User: A histidine flanked by arginines stands out near the end of my target, a TonB C-terminal domain-containing protein from an Archangium bacterium.

Target sequence: MDRPGDVVLFQEGLMEKPRLLSGPIPRYTQEALQQRVEGTFIARCIITREGETEGCCVVKPLAQAEPAATRAQEEQRYQPAVWRHMDAVILSALYEQRYTPITWQGQPLDVDYTFTITLSRHRP

Starting minibinder, 64 residues: MKKSDKLKEYMKEHPDEFREMFKQLMENNGMTEEEVEELLLEQFEEEEKNGGGPFFIFYIIISV

Modelled complex:
């Protein structure tokens, strides 16, 4: 992935992890709850020196790449449009979020950061 | 009895599981305890509408 300007790849140990300051947590759609969507969504986004997220690239969507999707196919419950809609919901939320700016040696930078979003099912 | 009271009683029956779930949601997503309770209440109400099958909680964790 080719990044504009002086965007730096996040380096744990040299930079402190960002924290979510504001913006929505992605929420399950009712259809996704009914279809029991679960898995891992991975995207790389730029966290700007102002704390905004921009330039997201989806590395791993939920749709068709998850063991849970295979299980749903075997159970005849898989509706790929519902899973793709959840991908879009997550991506939209990332664009609306604000994070603590990432600094290195006291200087805020535009940083290419990998977001991992886990959709979990828990039975207490 | 209120719906929230039913949820609170259910959580008391499974304290370790809910404590860990609250910890993850509060630490990873920055949610307040009240926001987590609201999320769980929404899920609890949805399960009641679906005829009372096995109770599942679906939640999303942002890992940074």
């Amino acid at each position: 992935m080719d990044r504009p300007g002086d965007v730096v790849l996040f380096q744990e140990g040299l930079m402190e992890k960002p924290r979510l300051l504001s913006g929505p947590i992605p929420r399950y759609t009712q259809e996704a709850l009914q279809q029991r969507v679960e898995g891992t969504f991975i995207a790389r986004c730029i966290i700007t020196r102002e704390g905004e997220t921009e330039g997201c690239c989806v590395v791993k969507p939920l749709a068709q790449a998850e063991p849970a999707a295979t299980r749903a196919q075997e159970e005849q419950r898989y509706q790929p449009a519902v899973w793709r809609h959840m991908d879009a919901v997550i991506l939209s939320a990332l664009y609306e979020q604000r994070y603590t700016p990432i600094t290195w040696q006291g200087q805020p930078l535009d940083v290419d950061y990998t977001f991992t979003i886990t959709l979990s099912r828990h039975r207490p | 009895m209120k719906k929230s009271d039913k949820l609170k009683e259910y959580m008391k029956e499974h304290p370790d599981e809910f404590r860990e779930m609250f910890k993850q949601l509060m630490e990873n997503n920055g949610m307040t305890e009240e926001e987590v309770e609201e999320l769980l209440l929404e899920q609890f109400e949805e399960e009641e509408k679906n005829g009372g099958g096995p109770f599942f909680i679906f939640y999303i964790i942002i890992s940074v």

How do they meet?

Reply: That histidine, H122, lies on a target strand that pairs with binder residues 57 to 63 through backbone hydrogen bonds. The binder's helices add contacts around it. All structures and binding effects here are computed, not measured. Each design is compared with the parent sequence, the best one up to that point.

User: How would predicted binding shift if the binder took on M21N?

Reply: It would likely weaken. M21, in the binder's second helix, rests against target H122, while the asparagine design has no reliable pose. A shorter, polar side chain may cover the ring poorly.

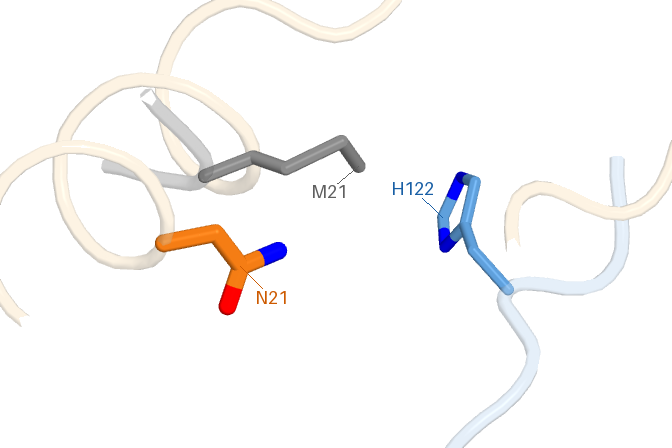
M21N beside target H122, with the old side chain gray, the new one orange and target residues blue. The close-ups each come from a single predicted structure, whose polar contacts are dashed; a bond that most other predictions lack is treated as absent in the text.

User: What does F56M/Y59A do to binding?

Reply: Nothing notable is predicted. In the loop before the binder's strand, methionine keeps phenylalanine's contacts with target R36 and R121 but loses R123. A59 gives up packing against target S120 yet retains the backbone hydrogen bond, so neither ring seems essential. The parent sequence stays.

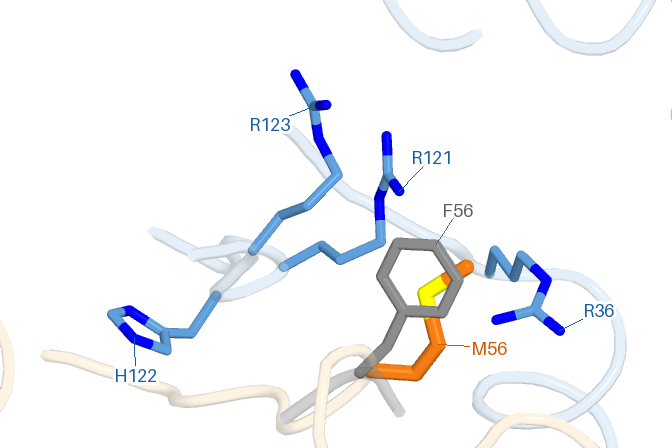
F56M with target R36, R121, H122 and R123.

User: Is the I61V design predicted to bind weaker than the parent sequence, or stronger?

Reply: Stronger, most likely, and it becomes the parent sequence. Both residues make a backbone hydrogen bond with target T118, and binder V64 now touches target P18. Valine suits strands, and its smaller size may let the strand's end settle better.

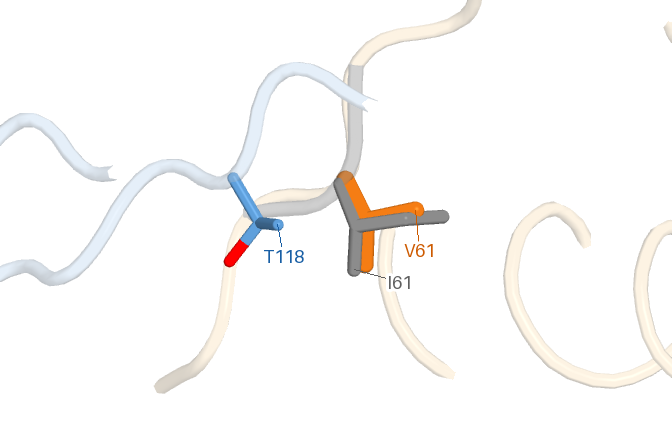
I61V next to target T118.

User: Suppose someone swapped in Q43N/Y59W. Would that be an upgrade?

Reply: No, a large predicted downgrade. In the parent sequence, third-helix Q43 grazes target L33 and Y59 pairs with target S120. The new design cannot be placed confidently. Tryptophan may crowd the paired strands, but the two mutations are not separated here.

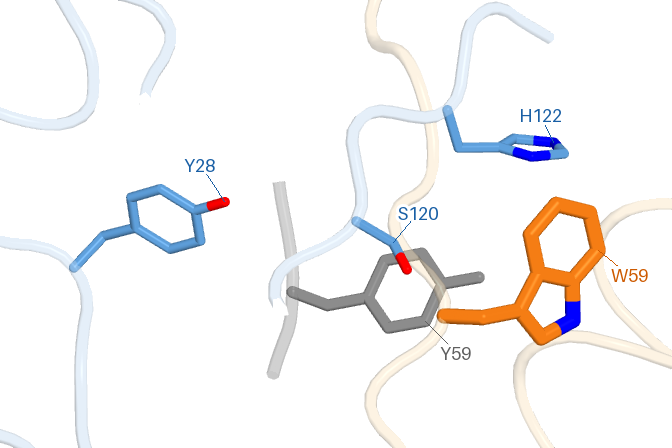
Y59W overlaid on the parent's pose, with target Y28, S120 and H122.

User: What happens to affinity when H14Y is introduced?

Reply: Predicted affinity falls. H14, in a binder loop, lies against target P124, and the tyrosine design lacks a trustworthy pose. Tyrosine often stacks well on proline, so this contact does not explain the loss.

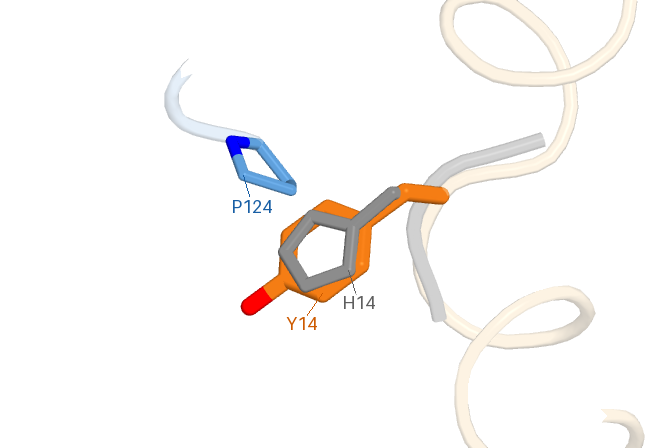
H14Y near target P124.

User: How would modelled binding shift with F58R/I60M?

Reply: It would probably weaken. On the binder's strand, F58 nestles among target Y28, L33, R36 and R121, and I60 against P26, R27, Y28 and L119. No dependable pose emerges afterward. Arginine would put positive charge beside other arginines, and methionine lacks isoleucine's strand-friendly branching, so either could be responsible.

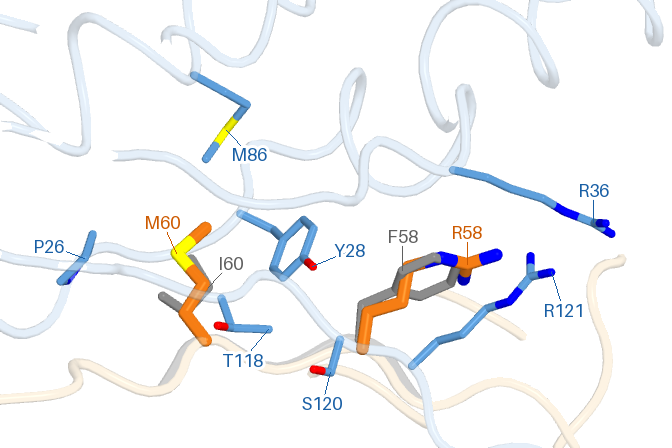
F58R/I60M with target P26, Y28, R36, M86, T118, S120 and R121.

User: What does S63T do?

Reply: Binding holds steady in the prediction, so the parent sequence keeps serine. Near the end of the binder's strand, both residues touch target T116 and hydrogen-bond to it through the backbone. The extra methyl group apparently adds little.

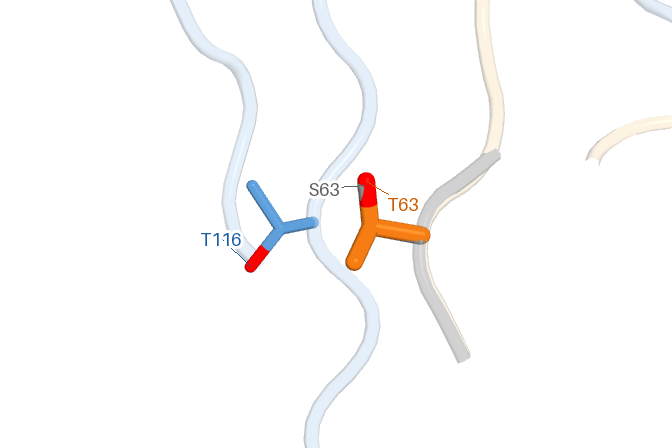
S63T beside target T116.

User: Is Y59E/V64W expected to bind weaker or stronger?

Reply: Much weaker, according to the prediction. Y59 pairs with target S120 and the binder's last residue, V64, touches target P18 and Y113, whereas the new design has no credible pose. Glutamate may favor the strand less, or tryptophan may be too bulky for the tip.

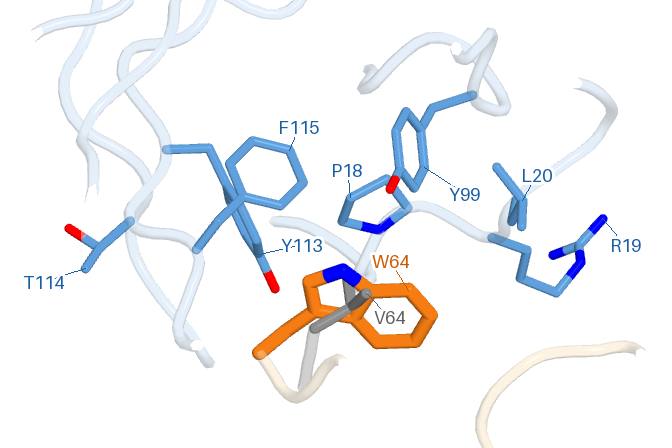
V64W with target P18, R19, L20, Y99, Y113, T114 and F115.

User: Would H14Y/F58Y be an upgrade?

Reply: No, more of a wash in the model, and neither is kept. Y14 still meets target P124, though binder F55 loses that contact. Y58 preserves phenylalanine's packing and adds a hydrogen bond to target R121. Since H14Y alone fares worse, that bond may be compensating.

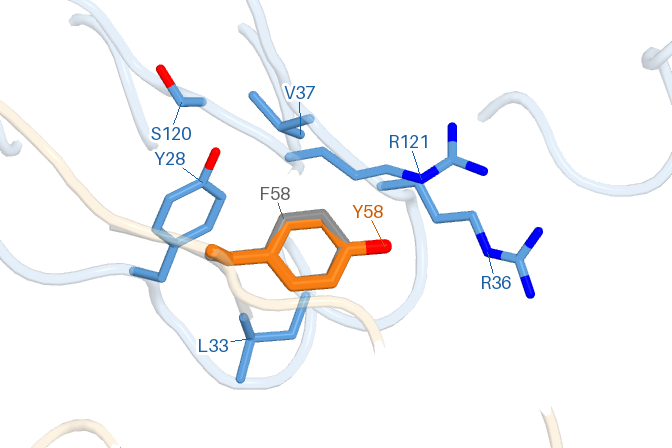
F58Y among target Y28, L33, R36, V37, S120 and R121.

User: What happens to affinity with I60L?

Reply: It is expected to fall. I60 fits against target P26, R27, Y28 and L119, but with leucine the pose is uncertain. The two are equally large and similarly greasy, which suggests that shape matters here, particularly isoleucine's branch next to the backbone.

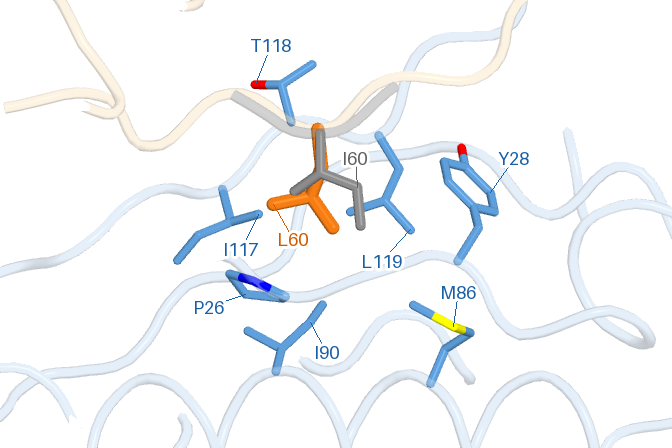
I60L with target P26, Y28, M86, I90, I117, T118 and L119.

User: How would computed binding shift with I62H?

Reply: It would likely weaken. I62 points from the same face of the binder's strand as I60 and touches target I117. The histidine design has no convincing pose, perhaps because a polar ring matches that hydrophobic neighbor poorly.

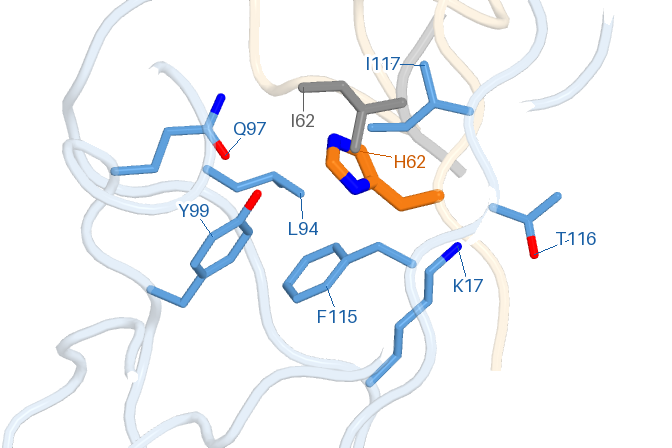
I62H with target K17, L94, Q97, Y99, F115, T116 and I117.

User: What does V61Q do to binding?

Reply: It weakens predicted binding. V61 pairs with target T118 through the backbone, and the glutamine design cannot be placed reliably. Glutamine could make the same bond, so the cause may be indirect: branched valine and isoleucine are better at holding a strand extended.

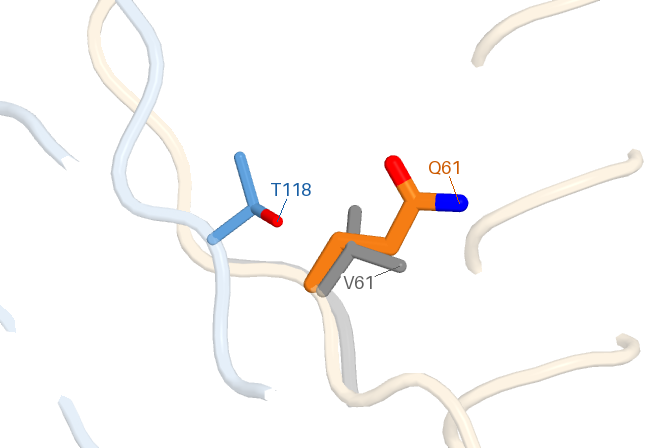
V61Q opposite target T118.

User: Is Q43N/F56D predicted to bind weaker or stronger?

Reply: Stronger, most likely, making it the parent sequence. Where F56 leans on target R121 and R123, D56 forms salt bridges with both and with R36. N43 sits more firmly on target L33. Binder E47 also reaches target R36 and binder N50 meets target Q34, while binder H14 and F18 leave target P124. Negative charge amid arginines is a plausible explanation, though neither mutation appears alone.

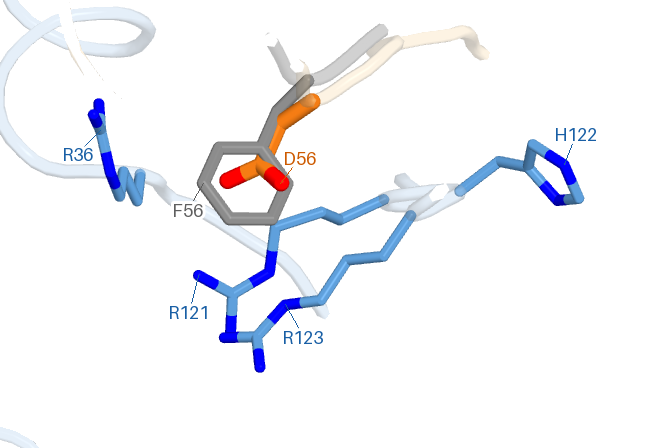
F56D with target R36, R121, H122 and R123.

User: Suppose someone swapped in F58Y/V64P. Is that an upgrade?

Reply: No, a predicted downgrade. Y58 again hydrogen-bonds to target R121. P64 keeps valine's contact with target Y113 and adds a backbone hydrogen bond to it, plus packing on F115. Binder Y10 also gains target H122. However, binder E47 loses its salt bridge to target R36, and D56 stops packing against R121. Those losses may outweigh the gains.

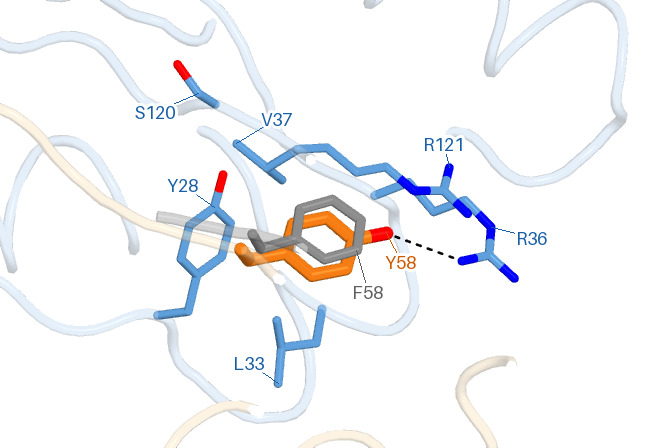
F58Y with target Y28, L33, R36, V37, S120 and R121.

User: What happens to affinity when G52N is introduced?

Reply: Computed affinity rises, and N52 joins the parent sequence. Neither residue holds a steady target contact from this binder loop in this comparison. Binder E47 switches from target R36 to R123, and binder N50 leaves target Q34. The loop may be reshaped, but the contacts do not clearly explain the gain.

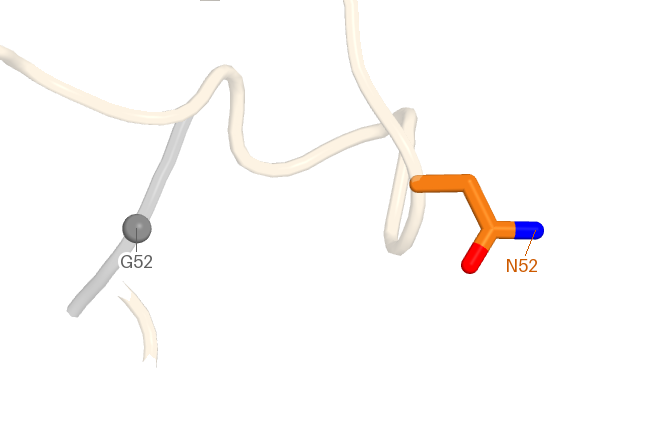
G52N, with the parent binder overlaid on this design's pose and no target residue close enough to draw.

User: How would predicted binding shift with E47G/V64P?

Reply: It would probably strengthen, so both carry forward. Glycine removes the third helix's salt bridge to target R123. At the tip, valine's packing on target P18 and Y113 gives way to proline's on Y99 and F115, with a backbone hydrogen bond to Y113. Binder Y10 gains target H122, N50 replaces N43 against target L33, and D56 loses its packing on target R121. Proline may suit the aromatic patch, but it also appears in a design that fares worse, so it cannot take sole credit.

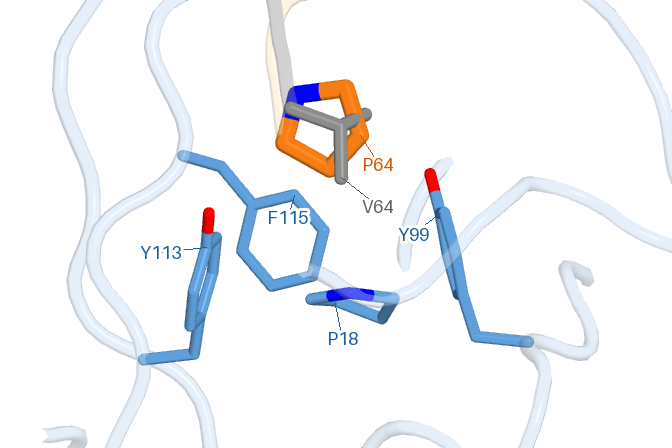
V64P with target P18, Y99, Y113 and F115.

User: What does N28H do?

Reply: It weakens binding in the model. Neither residue at this position in the binder's second helix steadily touches the target, so the contacts offer no explanation.

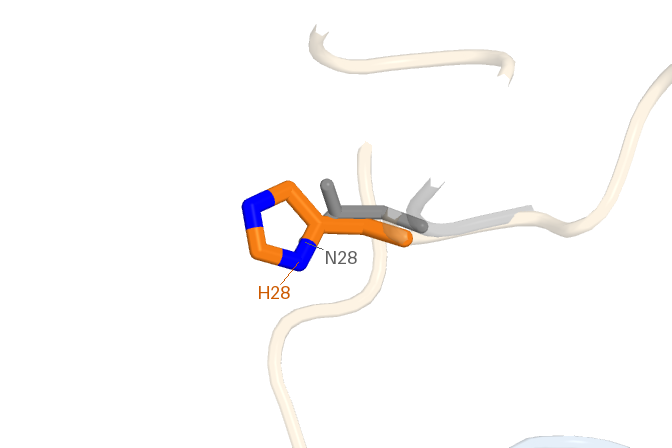
N28H, with no target residue near enough to draw.

User: Is F55D/I57V expected to bind weaker or stronger?

Reply: Far weaker, the prediction says. D55 still touches target P124, but replaces the loop's aromatic ring with a small charged group. V57 keeps the backbone hydrogen bond to target H122 while losing isoleucine's packing against it. Binder Y10 also leaves H122, and N50 leaves target L33. Together the mutations probably strip hydrophobic cover from the target's tail.

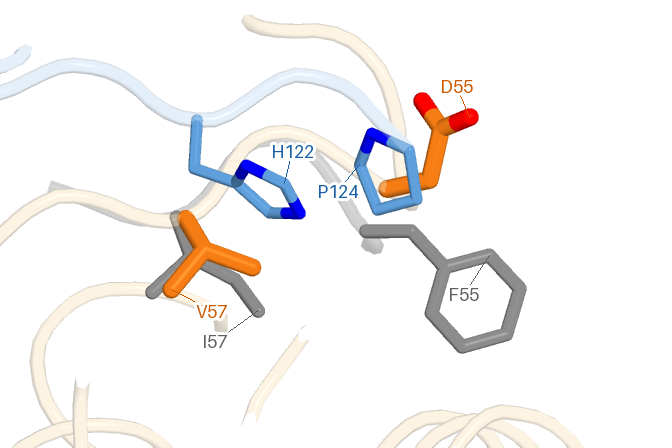
F55D/I57V with target H122 and P124.

User: Which design comes out best overall?

Reply: The one carrying Q43N/E47G/G52N/F56D/I61V/V64P, which is predicted to bind far better than the start.

Final sequence: MKKSDKLKEYMKEHPDEFREMFKQLMENNGMTEEEVEELLLENFEEGEKNGNGPFDIFYIVISP

Its modelled interface is confident. In this complex, binder N52 does reach the target, hydrogen-bonding to R36 and the backbone of L33, and binder D56 makes a salt bridge with target R121.

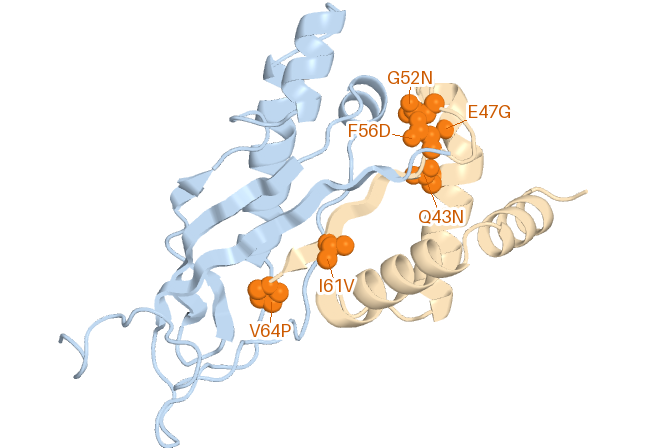
The final complex, with the target pale blue, the binder pale orange and side chains that differ from the start as orange spheres.

User: So what does this target want from a binder?

Reply: The predictions favor a strand whose residues 57, 59, 61 and 63 pair through the backbone with target H122, S120, T118 and T116. Valine does best of those tried at 61, and serine or threonine serves at 63. On the strand's other face, they favor an aromatic ring at 58, isoleucine at 60 against target P26, Y28 and L119, and a hydrophobic residue at 62 against target I117.

Around target H122 and P124, they favor keeping binder Y10, M21, F55 and I57. They also favor aspartate at 56 beside the target's arginines, asparagine at 52, and proline at 64 against target Y99 and F115, though the support for D56 and P64 comes only from paired mutations.

The predictions argue against H14Y, M21N, N28H, I60L, V61Q and I62H as single mutations. Designs with arginine at 58, tryptophan or glutamate at 59, tryptophan at 64, or F55D/I57V also have weaker predicted binding, although the blame within each pair remains unassigned.